A minibinder against the chloroplast ATP synthase epsilon chain of Bryopsidales

The binder covered a largely hydrophobic face of the target's β-strands, bordered by loops and a few polar and charged side chains. The target was the epsilon chain of chloroplast ATP synthase from Bryopsidales, or possibly one domain of it, and the binder was a helical protein of 79 residues.

Target: MILNFRVITPYCVFLEDQADEILLSTNTGQIGILSKHAPLITSLDVGVFFFRMKSNNWNSIAIMGGFAIVKNDNIIILANEAESFDTIDLQEAKLDFENAKQKFIEATNIKQRVSANFELKRAKARYEVKISK

Starting design: MEKDFLVEILEALLEQMDDPDDAEEFQEGINEIKEEDSKEELLKLLKKLVKIYLKAIDDEEAKESIKRFIDKLEERVKQ

In silico complex, binder last:
Amino acid sequence: MILNFRVITPYCVFLEDQADEILLSTNTGQIGILSKHAPLITSLDVGVFFFRMKSNNWNSIAIMGGFAIVKNDNIIILANEAESFDTIDLQEAKLDFENAKQKFIEATNIKQRVSANFELKRAKARYEVKISK
Amino acid sequence: MEKDFLVEILEALLEQMDDPDDAEEFQEGINEIKEEDSKEELLKLLKKLVKIYLKAIDDEEAKESIKRFIDKLEERVKQ
């Protein structure tokens, strides 16, 4: 019972792999995908994409929005941006997350709130990738 | 931008299409892209294929996400 997936950005095929279970971050929450999942097309929120083989720890990458297509045990993720564990620096991600939280608290107008919210989600996703192993 | 990568993305989209007439029209558009060297004509063909693809999408938020991804892809074609 194997899922095949590809994460594609406008620049490259970022990752191509297999998994027994995938977790997608959507605007309405996290969606779990297992074998024989019904066909689905959904937007993706800024967040963490999780995948694993049975009994293994979760692998994760940060995705900065996009959309997912699920059909016949194939998953295609078209991501605006993606970052792997190896390219994210833990200390930088931690500082970025703390700074983004502070900017979110300090936001006083609609433009600042929208920008701060995006940066908070981005920083949180990058930090979560580094601490989830 | 390498045309092979653009074709790879479009073929991935084709794989999920359900309407056989739309899928056939989409495939023919991909074949046209393979033979086209003009950036302007590639952009016209890409816009045509996106319209075909979006016909089957009811979720407006998903449509917007698809459009944003395609906008980034078009920027790469122009470069």

All structures and binding outcomes here were computed, and none was measured. The binder met the target mainly through helices 1 and 4. Each design was made from, and compared with, the best one so far, called the reference, which was initially the starting design. Changes were carried forward only when a design became the reference. Changed residues always belong to the binder, and the partners they touch to the target.

Design 1. A62L/F69L altered helix 4, where Ala62 grazed the target's Ile41 and Ser43, and Phe69 lay against Thr9, Pro10, Phe67, Leu78 and Ala79. The calculation strongly disfavored it. Leu62 reached Ile41, Thr42, Ser43 and Phe67, but Leu69 kept only Phe67 and Leu78. The added packing probably could not make up for losing the broad aromatic ring.

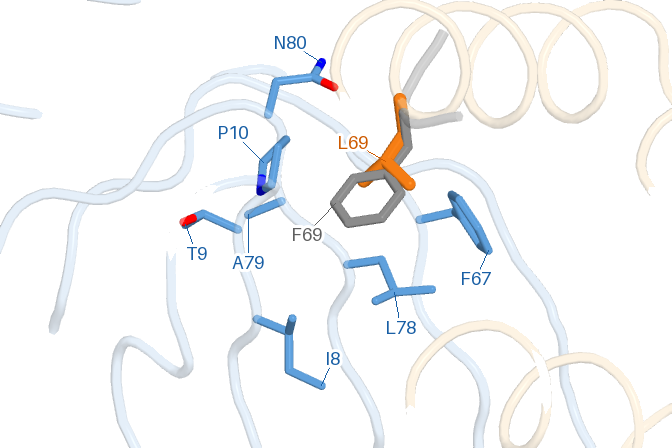
F69L beside the target's Pro10, Phe67 and Leu78, with the old side chain gray, the new one orange and target residues blue. In every panel, a dashed line is a polar contact in that particular model; the text follows the consensus of the predictions, so the two can differ.

Design 2. In F5V/Y53I/E61R, Phe5 of helix 1 had covered the target's Ile8, Pro10, Tyr11 and Cys12, Tyr53 of helix 3 had brushed Ile41 and Ile69, and Glu61 of helix 4 had touched Ser43 and hydrogen-bonded to Asn27. This was a much poorer predicted binder. Val5 only skimmed Tyr11 and Cys12, Ile53 had no lasting partner, and Arg61 touched Asn27 without the hydrogen bond. Valine may have been too short, although all three positions lost contact.

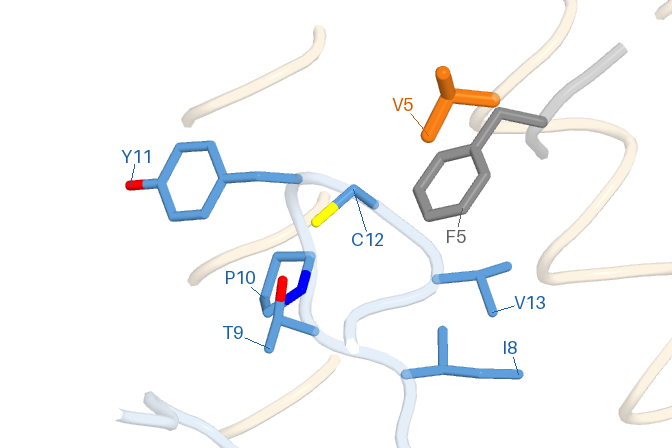
F5V with the target's Ile8, Pro10, Tyr11 and Cys12.

Design 3. F69M/K72F replaced the Phe69 ring and nearby Lys72, which rested on the target's Pro10 and Asn80. Binding was predicted to be severely impaired. No reliable pose emerged, so contacts could not explain the result.

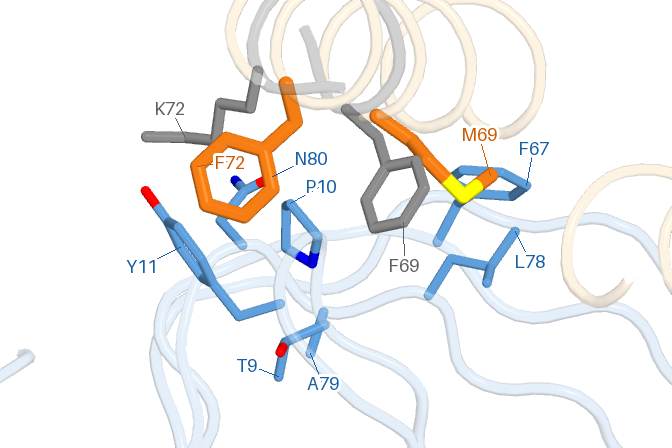
F69M/K72F overlaid on the reference pose, near the target's Pro10, Phe67 and Asn80.

Design 4. I66Y/R76M changed Ile66, which contacted the target's Phe67, and Arg76, which lay on Tyr11 and hydrogen-bonded to the backbone of Pro10 and Tyr11. The pair was predicted to destabilize the complex greatly. The binder could not be placed with confidence. Tyrosine may have crowded its site, and methionine's side chain cannot donate arginine's hydrogen bonds.

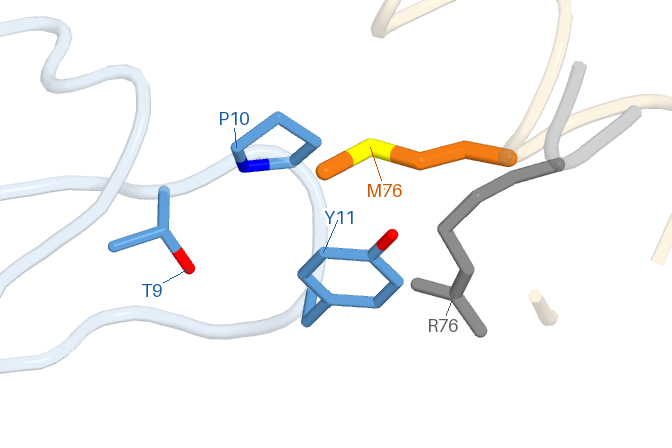
R76M overlaid on the reference pose, near the target's Thr9, Pro10 and Tyr11.

Design 5. M17W/A62D changed two residues at the margin of contact, Met17 in a loop near the target's Lys71, and Ala62 near Ile41 and Ser43. Predicted binding was essentially unchanged. Trp17 made a backbone hydrogen bond with Lys71, and Asp62 bonded to the side chain and backbone of Ser43. These gains may have been offset as the binder's Gln16 and Ser65 lost hydrogen bonds to the target's Lys71 and Gly66, respectively.

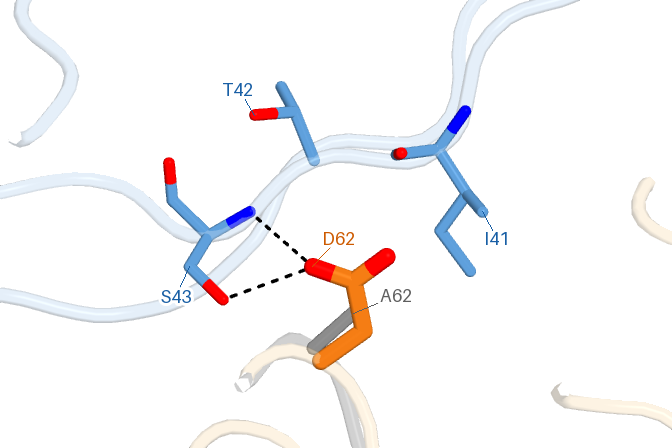
A62D with the target's Ile41, Thr42 and Ser43.

Design 6. F5G/D18E/F69L replaced both interface phenylalanines and lengthened Asp18, a loop residue salt-bridged to the target's Lys71. It was heavily disfavored by the calculation. Gly5 made only glancing contacts, Glu18 lost the bridge, and Leu69 held only Leu78. Removing both rings probably left much of the surface around the target's Pro10 uncovered.

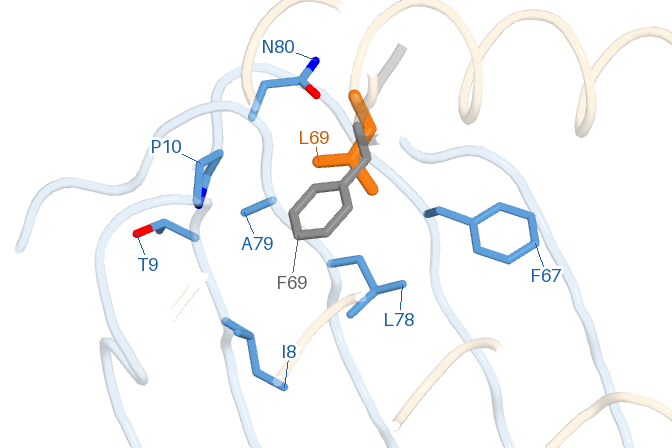
F69L with the target's Thr9, Pro10, Phe67 and Leu78.

Design 7. I9Y/E61Y/K72R involved Ile9 of helix 1, which touched the target's Ile8, along with Glu61 at Asn27 and Ser43, and Lys72 at Pro10 and Asn80. A far poorer predicted binder resulted. All three replacements were bulkier, but without a dependable pose the cause remained unclear.

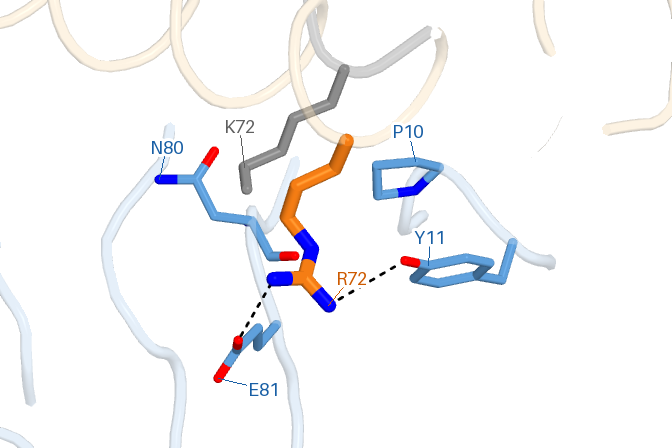
K72R with the target's Pro10, Tyr11 and Asn80.

Design 8. F5Q/L13A exchanged Phe5, on the target's Ile8 and Pro10 to Cys12, and Leu13, which lightly touched Ile69 and Leu78. The changes were predicted to impair binding sharply. The pose shifted, leaving Gln5 barely reaching Arg6 and Val13, and Ala13 grazing Ile41. Losing two hydrophobic side chains plausibly unseated helix 1.

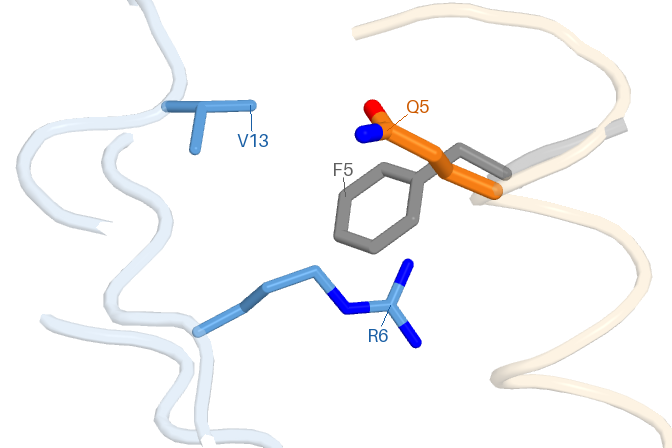
F5Q near the target's Arg6 and Val13, with the old binder overlaid on the new pose.

Design 9. F5E/F69Y/R76E altered three residues that all met the target's loop at Pro10, with Phe69 also reaching Phe67 and Leu78. The complex was predicted to be much less stable. Glu5 had no persistent contact, Tyr69 kept its partners except Phe67, and Glu76 touched Tyr11 without hydrogen bonds. A carboxylate probably suited neither the nonpolar patch nor the backbone carbonyls, so the tyrosine's own effect was uncertain.

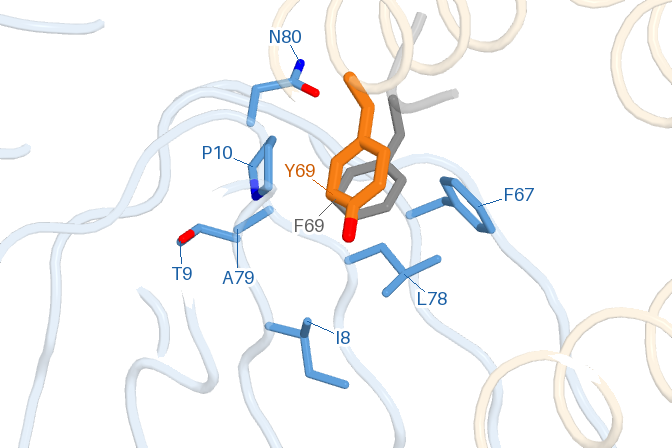
F69Y with the target's Thr9, Pro10, Phe67, Leu78 and Ala79.

Design 10. E8L/E61W replaced Glu8 of helix 1, loosely near the target's Arg6 and Val13, and Glu61, the partner of Asn27 and Ser43. The calculation showed no clear preference. Leu8 settled on Val13, while Trp61 only skimmed Asn27 and Ser43. The hydrogen bond to Asn27 thus seemed dispensable, unless the new packing compensated.

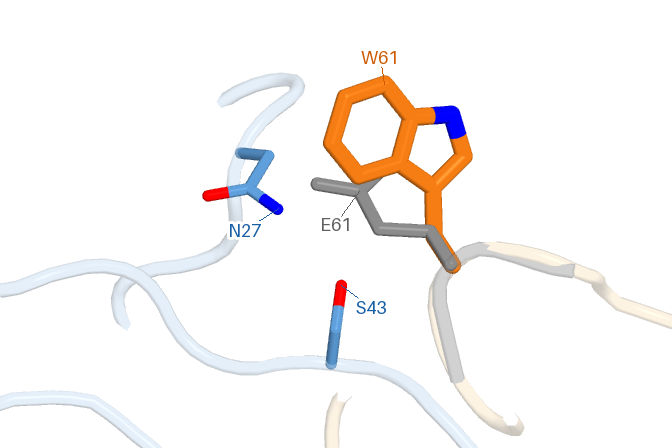
E61W with the target's Asn27 and Ser43.

Design 11. F5L/E15M/R68E changed Phe5 on the target's Ile8 and Pro10 to Cys12, Glu15 in its salt bridge with Arg6, and Arg68 of helix 4, which had no regular partner. This was a better predicted binder and became the reference. Leu5 retained Tyr11 and Cys12, Met15 made a backbone hydrogen bond with Lys71, and Glu68 hydrogen-bonded to Asn80. The binder's Ala12 and Leu13 gained packing on the target's Ile76 and Phe67, respectively, and its Glu8 now paired with Arg6. Leucine apparently supplied enough hydrophobic bulk while other contacts formed, but no single change could be credited.

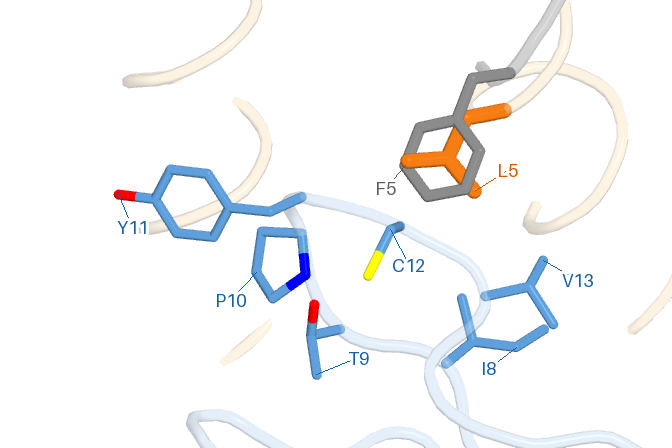
F5L with the target's Ile8, Pro10, Tyr11 and Cys12.

Design 12. E8D/Y53V/E68R shortened Glu8, bridged to the target's Arg6, shrank Tyr53 near Ile41 and Ile69, and reverted Glu68 at Asn80. Predicted binding fell steeply. Asp8 merely brushed Val13, and neither Val53 nor Arg68 held a partner. Aspartate was probably too short for the bridge, and the lost bond to Asn80 may have added to the cost.

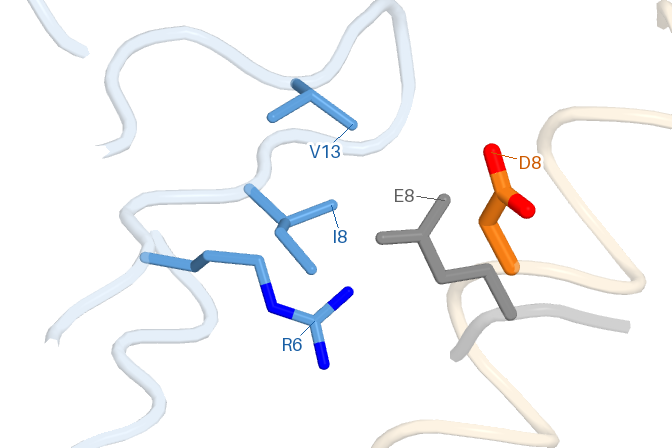
E8D with the target's Arg6, Ile8 and Val13.

Design 13. I9T/Q16E/F69R changed Ile9 on the target's Ile8, Gln16 of helix 1 on its Ile69, and Phe69 in the patch around Leu78. The calculation disfavored this by a wide margin. No trustworthy pose was found, perhaps because polar and charged groups now faced hydrophobic surface.

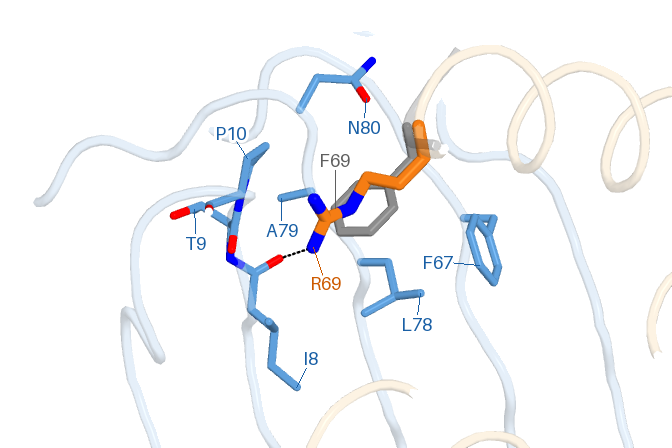
F69R with the target's Pro10, Phe67 and Leu78.

Design 14. M1K/L5Q replaced the N-terminal Met1, which grazed the target's Pro10, and Leu5, which rested on Tyr11 and Cys12. It proved a far poorer predicted binder. Lys1 made no stable contact, Gln5 scarcely reached Tyr11, and the binder's Met15 and Glu68 lost their hydrogen bonds. Glutamine is close to leucine in size, suggesting that position 5 needed nonpolar character as well as bulk.

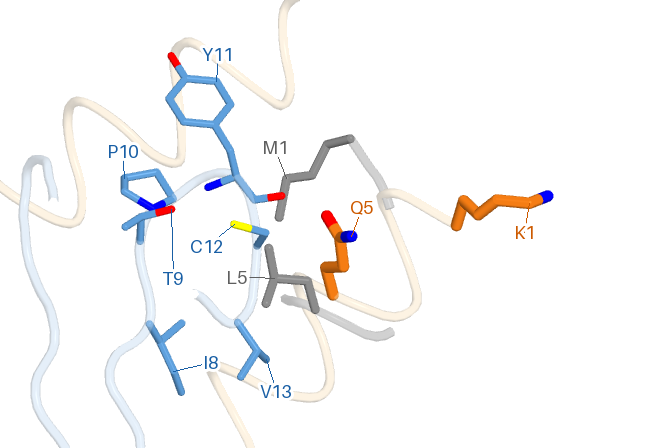
M1K/L5Q with the target's Pro10, Tyr11 and Cys12.

Design 15. I57V/E68D/F69K altered Ile57, a loop residue just touching the target's Ile41, together with Glu68 at Asn80 and Phe69 beside Phe67 and Leu78. A large destabilization of the complex was predicted. The pose was uncertain, though the cost of burying lysine's charge offered a plausible reason.

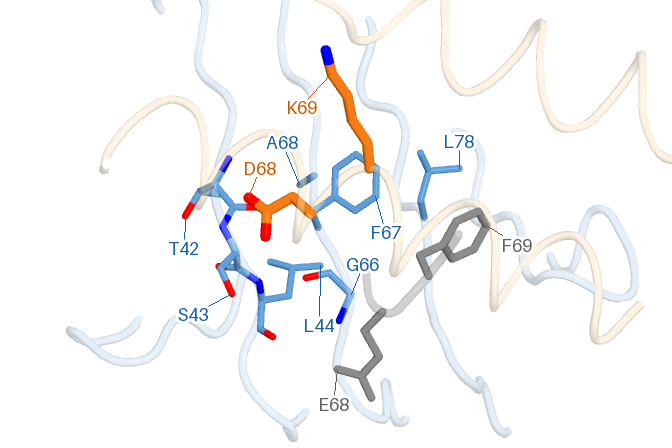
E68D/F69K overlaid on the reference pose, near the target's Gly66, Phe67 and Leu78.

Design 16. I66F/F69M/K72R changed Ile66 on the target's Phe67, Phe69 between Pro10 and Phe67, and Lys72 on Pro10 and Asn80. Binding was predicted to suffer greatly. Phe66 and Arg72 kept the same partners, but Met69 lost Phe67, as did the binder's Leu13, and the hydrogen bonds from its Met15 and Glu68 disappeared. Flexible methionine may have been a poor substitute for a flat ring.

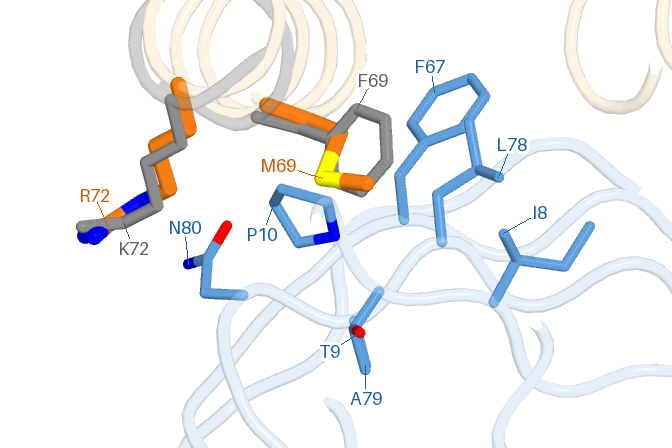
F69M/K72R with the target's Pro10, Phe67, Leu78 and Asn80.

Design 17. F69L/K72R made two conservative changes to residues that shared the target's Pro10. The calculation was strongly against them. No convincing pose remained to explain this, although the result matched the earlier designs with leucine at binder position 69.

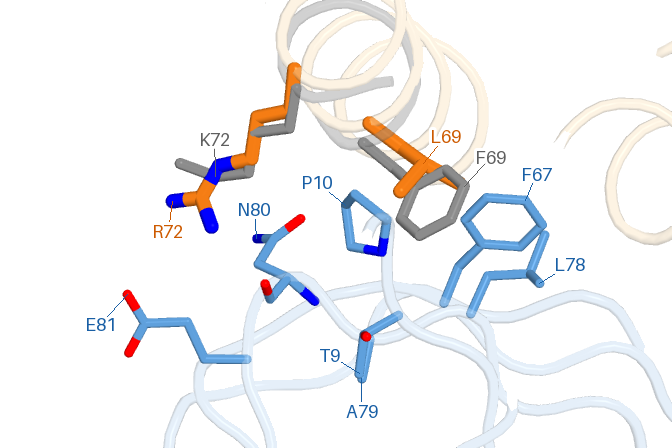
F69L/K72R with the target's Pro10, Phe67, Leu78 and Asn80.

Design 18. A62V/I66V enlarged Ala62, which just reached the target's Ser43, and trimmed Ile66, which lay on Phe67. The pair was predicted to improve binding and became the reference. Val62 packed against Ile41 and Thr42, while Val66 kept Phe67. Lying one helical turn apart, the valines probably distributed bulk more evenly over the strands, though neither was tested alone.

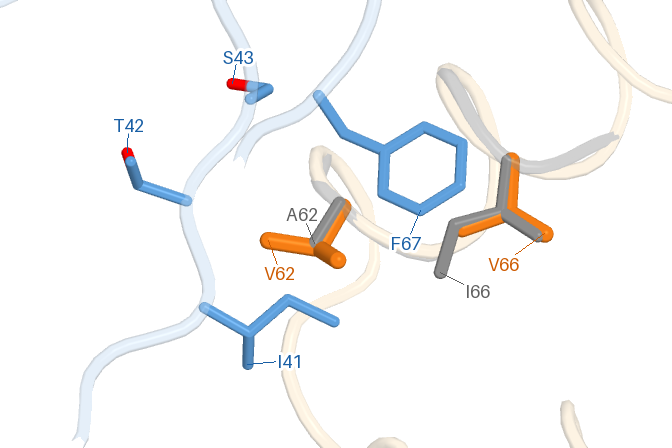
A62V/I66V with the target's Ile41, Thr42, Ser43 and Phe67.

Design 19. E8R/E68Q/K72L changed Glu8, paired with the target's Arg6, Glu68, bonded to Asn80, and Lys72, on Pro10 and Asn80. It was disfavored by the calculation. Arg8 touched Val13 and formed a salt bridge with the target's Glu16, Leu72 kept both partners, and Gln68 barely met Asn80. The new bridge apparently did not offset the lost bonds to Arg6, Asn80 and, from the binder's Met15, Lys71.

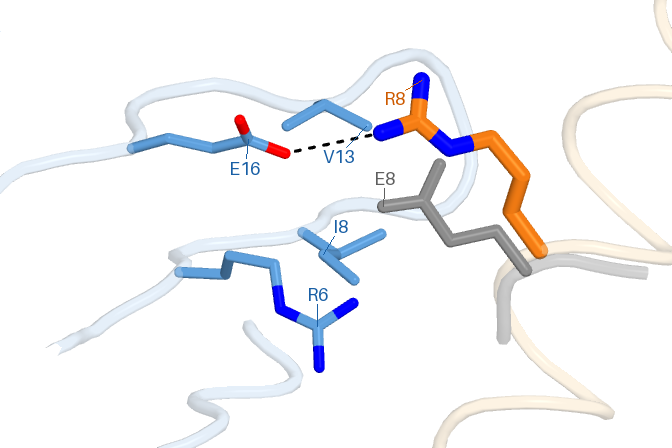
E8R with the target's Arg6, Val13 and Glu16.

Design 18 was the best overall, carrying F5L/E15M/A62V/I66V/R68E. It had a confidently modelled interface and was a far better predicted binder than the starting design.

Final design: MEKDLLVEILEALLMQMDDPDDAEEFQEGINEIKEEDSKEELLKLLKKLVKIYLKAIDDEEVKESVKEFIDKLEERVKQ

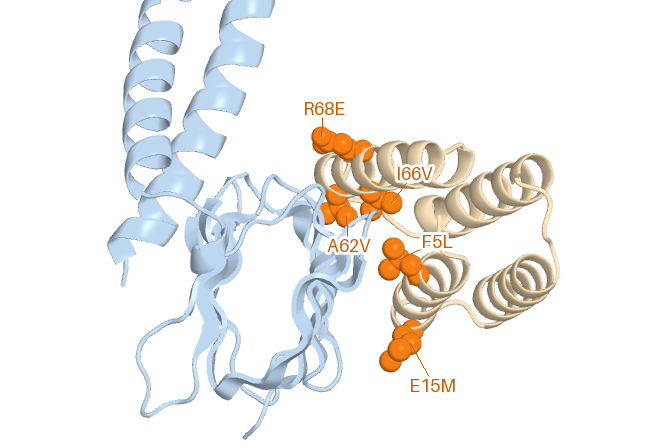
The final complex, with the target pale blue, the binder pale orange and side chains differing from the start as orange spheres.

The predictions favored a hydrophobic center built on the binder's Phe69, spanning the target's Thr9, Pro10, Phe67, Leu78 and Ala79. Every design that replaced it fared much worse, although always with other changes. Binder position 5 suited leucine or phenylalanine against Tyr11 and Cys12, and the paired valines at 62 and 66 suited Ile41, Thr42 and Phe67. The binder's Ile9, Ala12 and Leu13 completed the nonpolar face.

At the rim, the calculations favored the binder's Glu68 at the target's Asn80, Lys72 alongside Pro10, and Arg76 bonded to the Pro10 backbone. Glu8 paired with the target's Arg6 in the best design, while binder position 61 appeared more tolerant. On these predictions, the choices to avoid were small or polar residues at binder position 5, aromatic rings at 66, shortened acids at 8 and 68, and any substitute for Phe69, including chemically similar ones.